# Substitutions in a nanobody designed against a Microviridae nonstructural protein

The target was a nonstructural protein from Microviridae sp.

Target sequence: MLKFMYAIYDQATQAWLEPFCQDTDAAAERQFLNVISNVELMRNAPADFDLYVIGTFSTRDGTISAKETVQKVVNGLSLVQAHNQRIAHENAQVGDVSSVQSGSESRDTTL

Starting nanobody, numbered sequentially like the target: EVQLVESGGGVVQPGGSLRLSCVASRIDFNLLAMAWYRQTPGNQRDWLATILLLDRTLYADSVKGRFTVSRDNAKNTVYLQMNSLRPEDTALYYCRDLDSGYWGQGTLVTVSS

Predicted complex (target, then binder):
Amino acid sequence: MLKFMYAIYDQATQAWLEPFCQDTDAAAERQFLNVISNVELMRNAPADFDLYVIGTFSTRDGTISAKETVQKVVNGLSLVQAHNQRIAHENAQVGDVSSVQSGSESRDTTL
Amino acid sequence: EVQLVESGGGVVQPGGSLRLSCVASRIDFNLLAMAWYRQTPGNQRDWLATILLLDRTLYADSVKGRFTVSRDNAKNTVYLQMNSLRPEDTALYYCRDLDSGYWGQGTLVTVSS
């Protein structure tokens, strides 16, 4: 069976981190978010890191097929911001309706 | 299978403090966006606090200034520091993973003199 190969590119050092395999871009993005949250350098400067899909790996025979042109999936800061905005929006719609009574604000509506 | 396990509940006097912990039982489980809720008998669960990536936090008005949510990524743990506790803070406290919707089993906090 084929898995997609991904790698994180560090723009500041112009170097690639070790590749990893995932079944989908969504799964690779989740892994990228986890790495960003757990690696201090990435946590402090997520904009410097990009996720790329770089090829495929066969679990059947161990062959690697490289993409002729690697393709950027997402920037690290963009991914973090999109994730946080989605979660905050989903929770605001559930929580905000029930908590808007005292005139104090628990979240800012100006993004 | 993954479990969220809350701990740190107990009995405390009014004005006291407690720190609750929420830890994932499996190391490969991510605590990227976590929230704390509480529930009293016969009522719905009330949202209290949320922690997001890059440690962005949100609080319900009822706990703002008294409760603080934080995270220790090395321990795969999220905390709720509760200060200036009042009898009405007595409840079963839950953590929730907002990405998956999974709930912990809860830890009981009792505030009484």

Every structure described here, and every gain, loss or absence of effect, was estimated by computation rather than measured.

## Trial 1: p.Leu54Tyr

With p.Leu54Tyr in CDR2, the design underperformed the starting incumbent in silico. Leucine had packed against target Arg43 and Val80. Tyrosine kept these partners, reached Pro46 and hydrogen-bonded to the Arg43 backbone. However, the pose shifted and binder Asp99 stopped packing against target His83, suggesting that the ring was accommodated at a cost elsewhere.

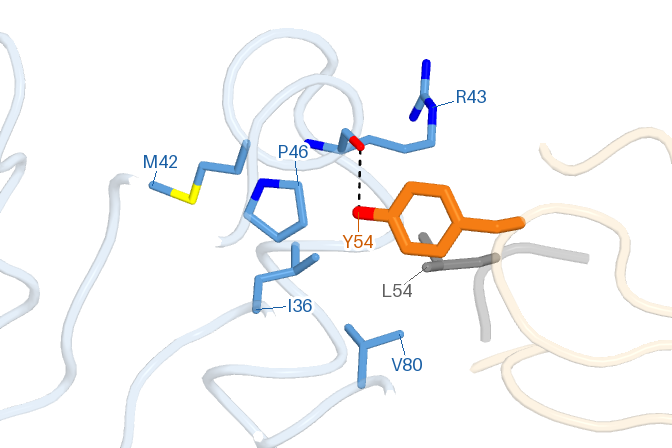
The p.Leu54Tyr site near target Arg43, Pro46 and Val80, with the old side chain in gray, the new in orange and target residues in blue. Here and below, any dashes link polar atoms that lie close in one sampled model; the text counts only contacts that most of the models share.

## Trial 2: p.Leu53Phe + p.Tyr59Phe

The CDR2 pair p.Leu53Phe + p.Tyr59Phe was predicted to be damaging. Binder Leu53 had rested against target Leu33, Val80 and His83, its backbone hydrogen-bonded to Asn84, whereas binder Tyr59 only grazed target Ser106. The variant could not be placed reliably. Crowding at position 53 was plausible, although the substitutions were not separated.

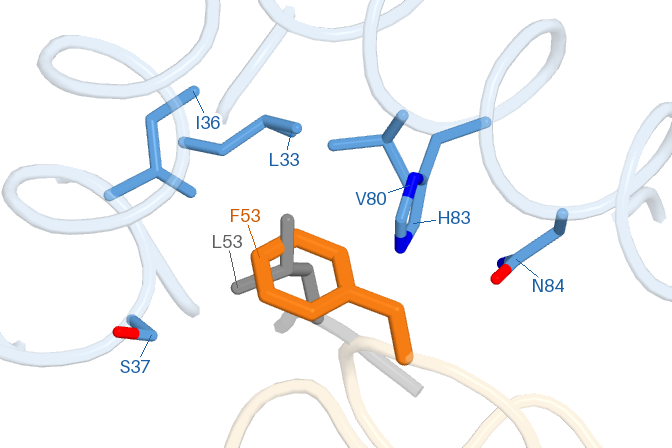
The p.Leu53Phe site with target Leu33, Val80, His83 and Asn84.

## Trial 3: p.Leu58Gln

The CDR2 substitution p.Leu58Gln was predicted to be tolerated, with essentially no change, and the incumbent stayed. Leucine had brushed target Ala88 and Arg107; in a shifted pose, glutamine brushed only Ala88. Such marginal contact probably explained why a polar side chain served about as well.

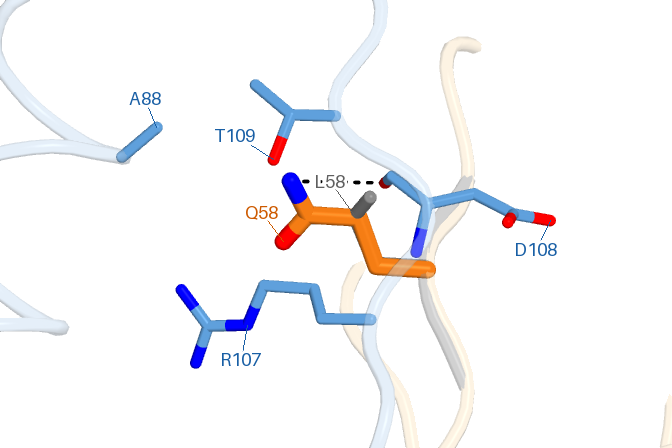
The p.Leu58Gln site near target Ala88 and Arg107, with the old binder superposed on the new pose.

## Trial 4: p.Leu53Trp + p.Leu54Ile

Combining p.Leu53Trp + p.Leu54Ile in CDR2 made the nanobody far less likely to bind, by the model. The two leucines had covered a target patch that included Leu33, Arg43, Val80 and His83, and no dependable pose emerged without them. Tryptophan may have been too bulky, though isoleucine could also have contributed.

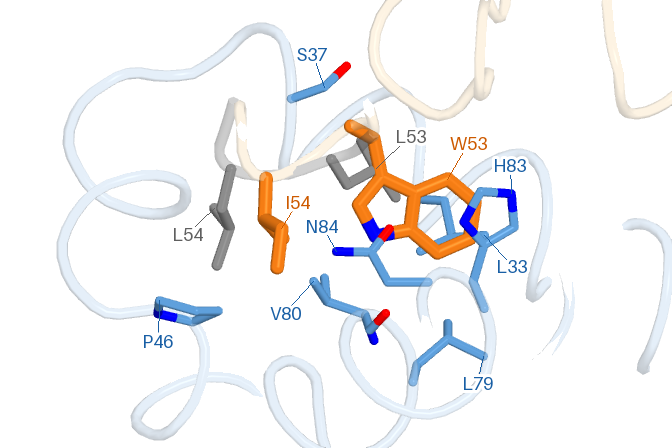
The p.Leu53Trp + p.Leu54Ile variant superposed on the earlier pose, near target Leu33, Val80 and His83.

## Trial 5: p.Leu53Val

The p.Leu53Val variant was expected to be a stronger binder and became the incumbent. Valine gave up leucine's packing against target Leu33 and His83 but kept Val80 and the backbone hydrogen bond to Asn84. As the pose moved, binder Leu32 and Asp99 packed against target Arg30, and Asp99 formed a salt bridge with it. The shorter side chain may have let the neighboring loops settle more favorably.

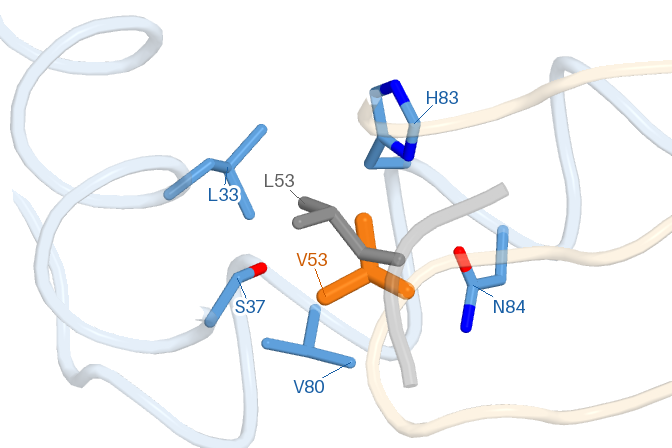
The p.Leu53Val site with target Leu33, Val80, His83 and Asn84.

## Trial 6: p.Ala33Ile + p.Thr57Lys

The modelled interface deteriorated with p.Ala33Ile + p.Thr57Lys, in CDR1 and CDR2 respectively. Alanine had packed against target Ile87, but the larger isoleucine only skimmed Ile87 and His83; neither residue at binder position 57 made lasting contact. In the altered pose, binder Phe29 met target Asn34, and binder Leu31 met target Leu33 and Asn34. Meanwhile, binder Asn30 lost its hold on target Asn34, and binder Leu32 left target Arg30. Added bulk may have displaced CDR1, although a contribution from lysine was not excluded.

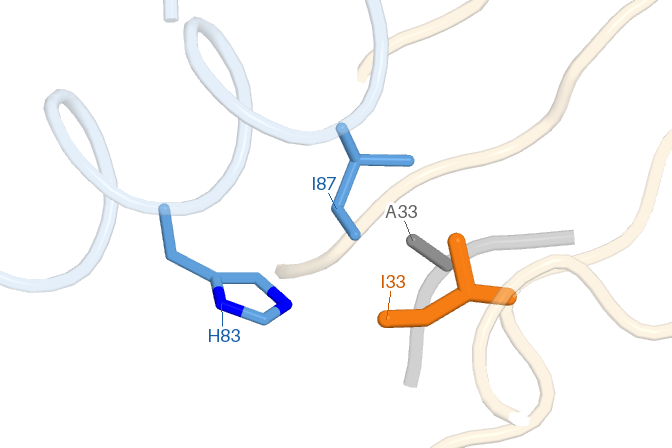
The p.Ala33Ile site beside target His83 and Ile87.

## Trial 7: p.Asp99Ala

With p.Asp99Ala in CDR3, the design was expected to be a weaker binder. Aspartate had packed against target Arg30 and His83, forming a salt bridge with the former and a hydrogen bond with the latter. Alanine made no persistent contact. Binder Val53 gained packing against target His83 as the pose changed, but this apparently could not replace a carboxylate facing a basic surface.

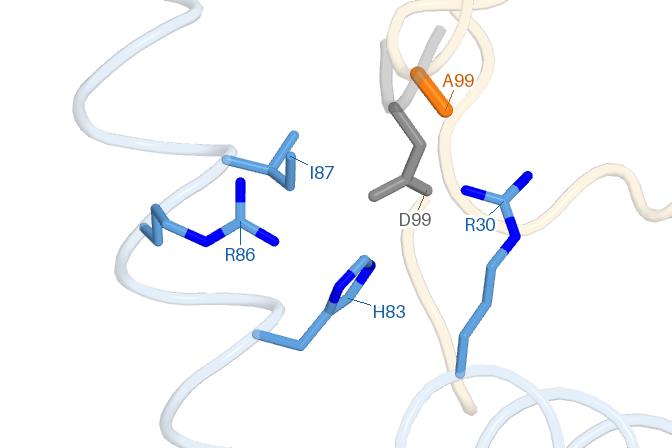
The p.Asp99Ala site with target Arg30, His83 and Arg86.

## Trial 8: p.Leu32Phe + p.Leu52Pro

The pair p.Leu32Phe + p.Leu52Pro was predicted to be severely damaging. Binder Leu32, in CDR1, had lain against target Arg30, Leu33 and Asn34, and binder Leu52, in CDR2, against target Asn84 and Ile87. The variant's pose was too uncertain to interpret. Proline could have distorted its loop, and phenylalanine could have fitted poorly.

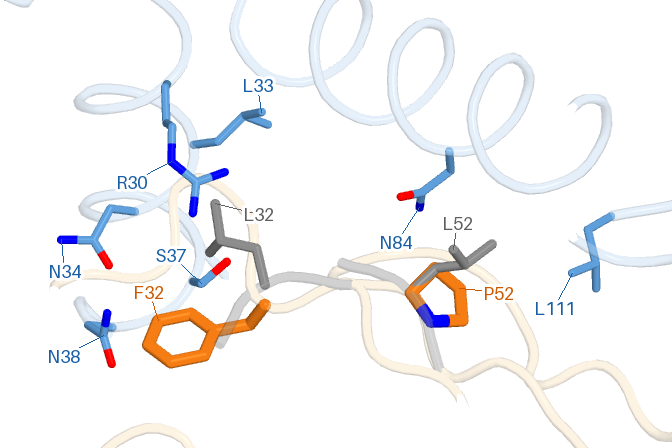
The p.Leu32Phe + p.Leu52Pro variant superposed on the earlier pose, near target Arg30, Leu33, Asn34 and Asn84.

## Trial 9: p.Asn30Ile + p.Arg56Glu

A variant carrying p.Asn30Ile + p.Arg56Glu outperformed the incumbent in silico and replaced it. In CDR1, isoleucine preserved asparagine's packing against target Asn34 without its hydrogen bond. In CDR2, arginine had lightly touched target Asn84 and Leu111, and glutamate grazed only Asn84. Binder Leu98 and Asp99 lost packing against target Asn91 and Arg30, respectively. These contacts did not explain the gain, and neither substitution could be credited alone.

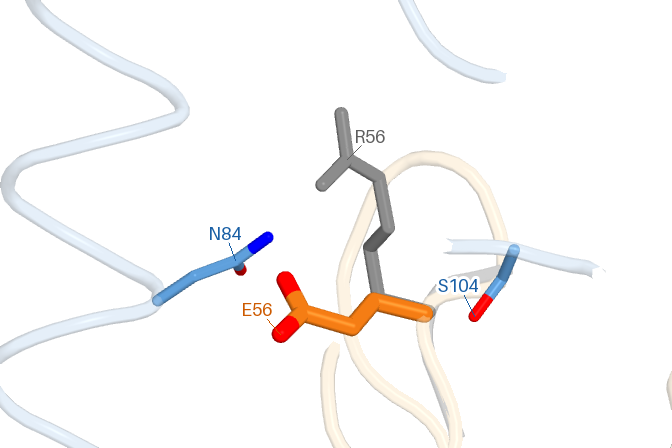
The p.Arg56Glu site near target Asn84 and Ser104, with the old binder superposed on the new pose.

## Trial 10: p.Val53Ile + p.Thr57Ala

The CDR2 combination p.Val53Ile + p.Thr57Ala left the design less likely to bind, by the model. Isoleucine kept valine's contacts with target Val80 and Asn84 and added Leu33 and His83, while alanine lost threonine's faint contact with target Val100 and Ser104. The pose shifted. Position 53 now had the same partners as the original leucine, hinting that fuller packing there was unhelpful.

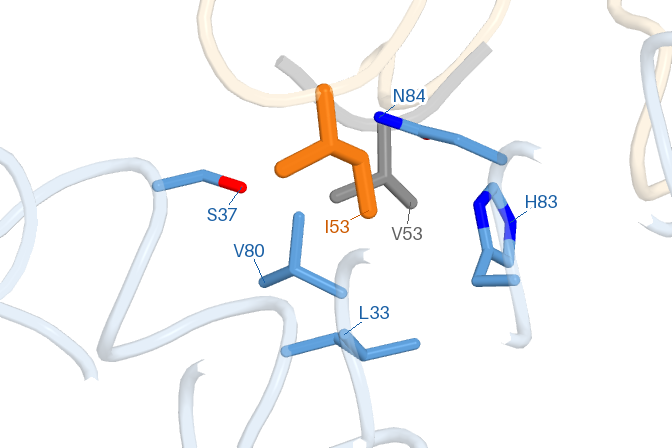
The p.Val53Ile site among target Leu33, Val80, His83 and Asn84.

## Trial 11: p.Leu54Met + p.Arg96Ile

With p.Leu54Met + p.Arg96Ile, the modelled interface deteriorated sharply. In a changed pose, methionine added target Pro46 to leucine's partners, Arg43 and Val80. In CDR3, isoleucine lost arginine's glancing contact with target Val94. These modest differences did not account for so large a decline; arginine may have had a structural role within the nanobody.

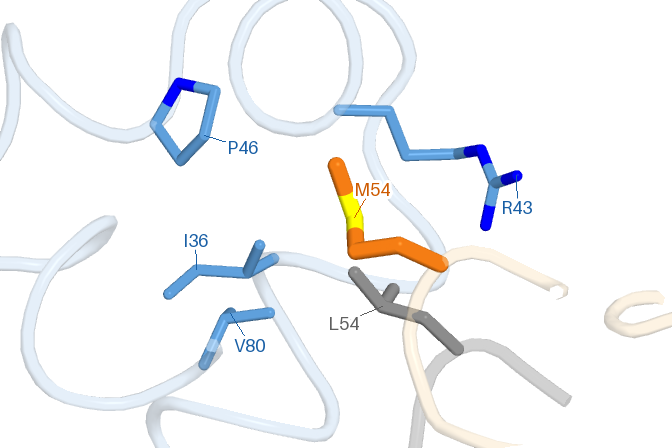
The p.Leu54Met site with target Arg43, Pro46 and Val80.

## Trial 12: p.Val53Ile + p.Leu58Ile

The variant p.Val53Ile + p.Leu58Ile underperformed in silico. Binder Ile53 again added packing against target Leu33 and His83 in a shifted pose, while binder position 58 lost its light contact with target Ala88. Since position 58 had earlier tolerated glutamine, Ile53 was the likelier cause, though it was never tested alone.

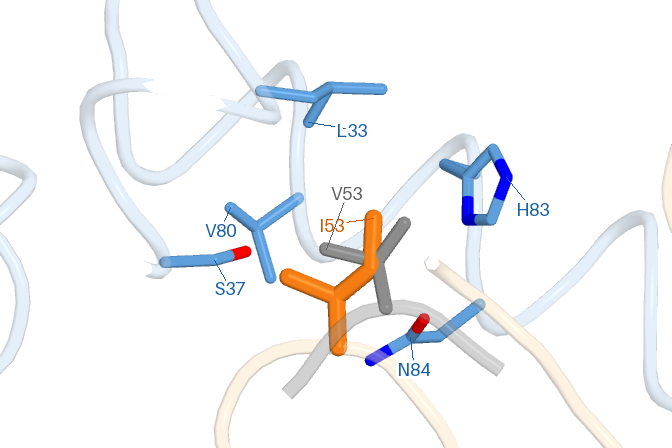
The p.Val53Ile site with target Leu33, Ser37, Val80 and His83.

## Trial 13: p.Leu32Phe + p.Asp99Ser

Together, p.Leu32Phe + p.Asp99Ser yielded what was expected to be a much weaker binder. Phenylalanine extended leucine's packing from target Leu33 to Arg30 and Asn34, and binder Glu56 gained a hydrogen bond to target Asn84 as the pose moved. Serine, however, lost aspartate's packing and hydrogen bond with target His83 and its salt bridge, which in this incumbent involved Arg86. As with alanine, removing the charge probably contributed.

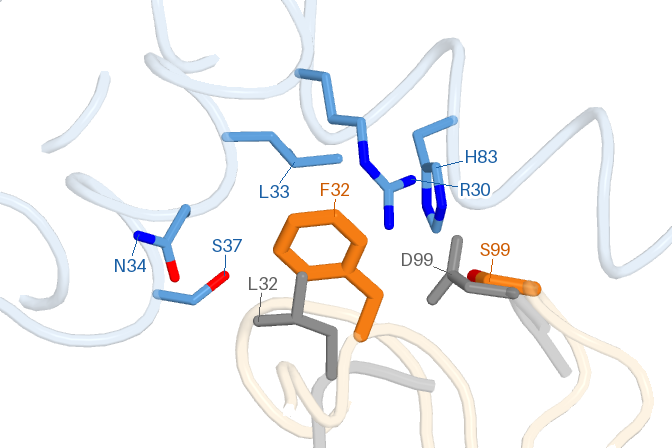
The p.Leu32Phe + p.Asp99Ser sites near target Arg30, Leu33, Asn34 and His83, with the old binder superposed on the new pose.

## Trial 14: p.Leu52Met + p.Tyr102Leu

The pair p.Leu52Met + p.Tyr102Leu was predicted to be advantageous and was carried forward as the incumbent. Methionine packed against target Asn84 and Ile87 as leucine had, and binder position 102, in CDR3, made no sustained contact before or after. The pose shifted, and binder Glu56 acquired a hydrogen bond to target Asn84. Methionine's flexibility may have eased the fit, but an indirect effect of Leu102 remained possible.

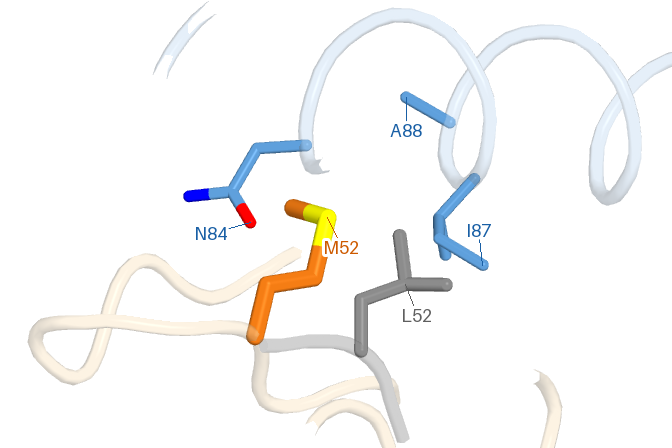
The p.Leu52Met site with target Asn84, Ile87 and Ala88.

## Trial 15: p.Thr50Ala + p.Leu98Phe

The design bearing p.Thr50Ala + p.Leu98Phe underperformed by a wide margin in silico. In CDR2, threonine had skimmed target Ile87 and Asn91, whereas alanine skimmed only Asn91. In CDR3, phenylalanine packed against target Ile87 as leucine had. The pose changed, bringing binder Val53 against target His83. The contacts offered no clear reason for the size of the loss.

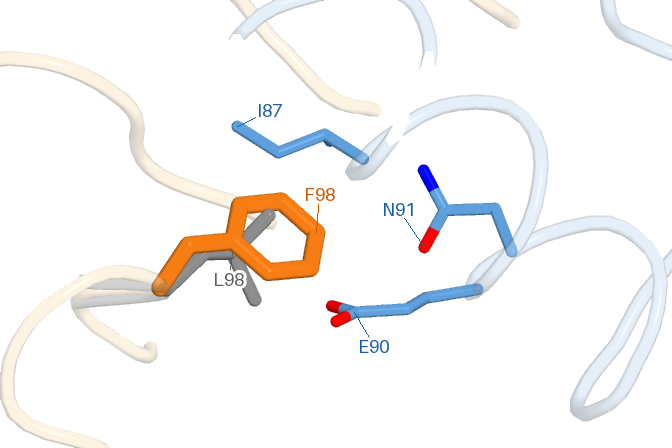
The p.Leu98Phe site near target Ile87, Glu90 and Asn91, with the old binder superposed on the new pose.

## Trial 16: p.Thr50Trp + p.Leu98Ile

With p.Thr50Trp + p.Leu98Ile, the nanobody was much less likely to bind, by the model. Tryptophan replaced threonine's light contacts with packing against target Ala88 and Asn91, and isoleucine kept leucine's contact with target Ile87. In the resulting pose, binder Ala33 and Leu58 no longer packed against target Ile87 and Ala88, respectively. The large ring may have wedged its neighbors away from the target helix, although Ile98 could also have contributed.

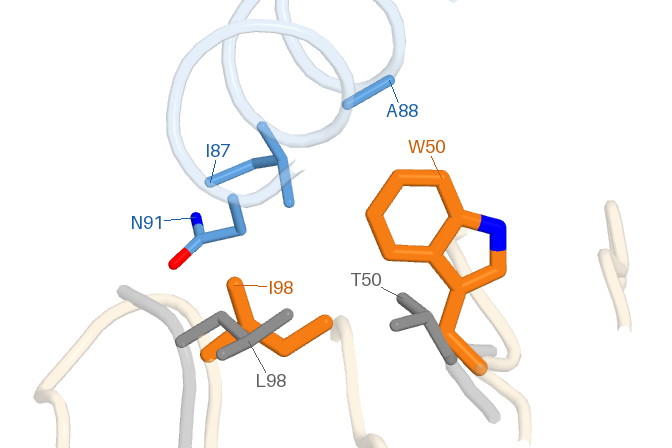
The p.Thr50Trp + p.Leu98Ile sites with target Ile87, Ala88 and Asn91.

## Trial 17: p.Val53Pro

On its own, p.Val53Pro was predicted to be highly damaging. Valine had packed against target Leu33 and Val80 and made a backbone hydrogen bond to Asn84; with proline, no trustworthy pose was found. Proline restricts the backbone and lacks an amide hydrogen, and either property could have disrupted that bond.

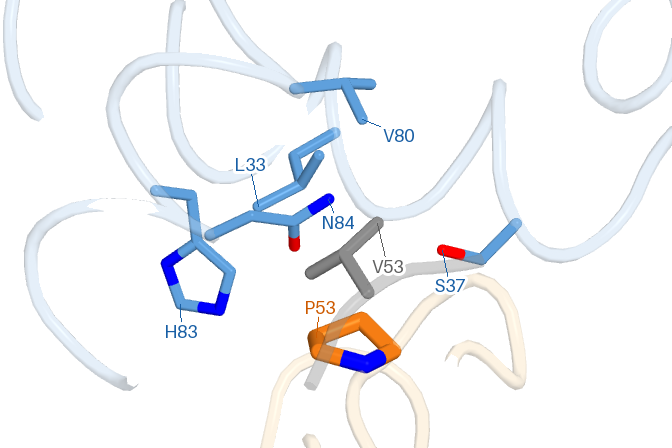
The p.Val53Pro site with target Leu33, Val80 and Asn84.

## Trial 18: p.Leu32Phe + p.Leu54Ile

The modelled interface deteriorated with p.Leu32Phe + p.Leu54Ile. Phenylalanine added target Asn34 to leucine's partners, Arg30 and Leu33, while isoleucine retained contact with target Arg43 and Val80. The pose shifted although neither position lost a partner, so altered side-chain shape was a possible, unproven cause.

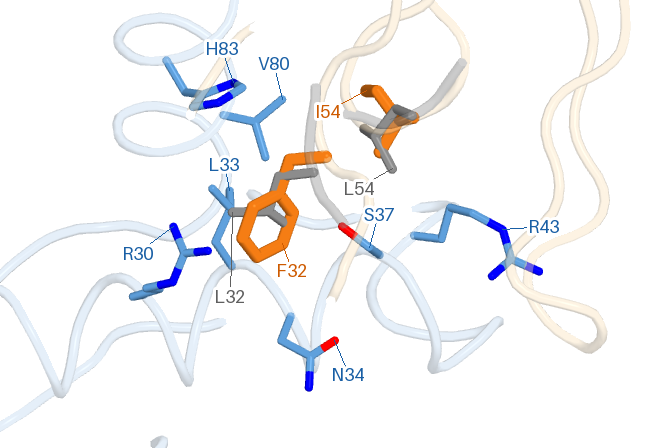
The p.Leu32Phe + p.Leu54Ile sites with target Arg30, Leu33, Asn34, Arg43 and Val80.

## The final design

The best design was the incumbent from trial 14, carrying p.Asn30Ile + p.Leu52Met + p.Leu53Val + p.Arg56Glu + p.Tyr102Leu. It far outperformed the starting nanobody in silico, and its interface was modelled with confidence.

Final sequence: EVQLVESGGGVVQPGGSLRLSCVASRIDFILLAMAWYRQTPGNQRDWLATIMVLDETLYADSVKGRFTVSRDNAKNTVYLQMNSLRPEDTALYYCRDLDSGLWGQGTLVTVSS

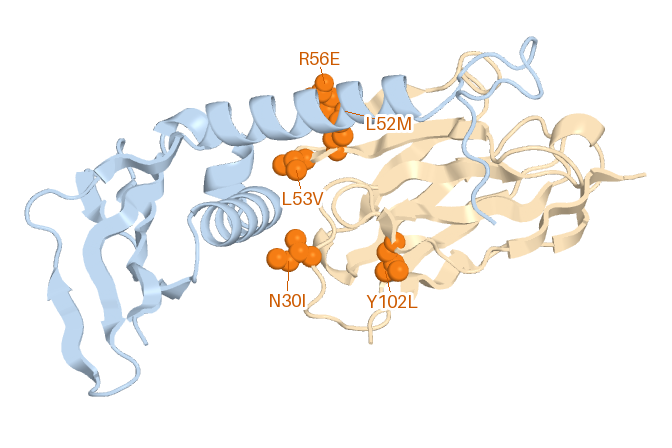
The final complex, with the target in pale blue, the binder in pale orange and side chains that differ from the start as orange spheres.

## What the predictions favored against this target

The predictions favored small or medium nonpolar side chains against the target's helices. Binder Val53 lay against target Leu33 and Val80, with its backbone hydrogen-bonded to Asn84, and binder Leu54 covered target Arg43 and Val80. Binder Ala33, Met52 and Leu98 gathered around target Ile87, while binder Ile30 and Leu32 covered target Arg30, Leu33 and Asn34. Valine at position 53 was the only gain traced to a single substitution.

Acidic residues suited the polar surroundings. Binder Asp99 hydrogen-bonded to target His83 and, in earlier incumbents, paired with Arg30 or Arg86. Binder Asp55 formed a salt bridge with target Arg43, and binder Glu56 hydrogen-bonded to target Asn84. Framework Asn73 added a hydrogen bond to the backbone of target Ser37.

The predictions argued against proline or anything larger than valine at binder position 53, tyrosine at 54, and loss of the charge at 99. On evidence from paired substitutions only, they also disfavored aromatic rings at binder positions 32, 50 and 98, added bulk at 33 and proline at 52. Larger side chains often reached more of the target yet fared worse, so the predictions favored a fit that preserved neighboring contacts over one that merely added new ones.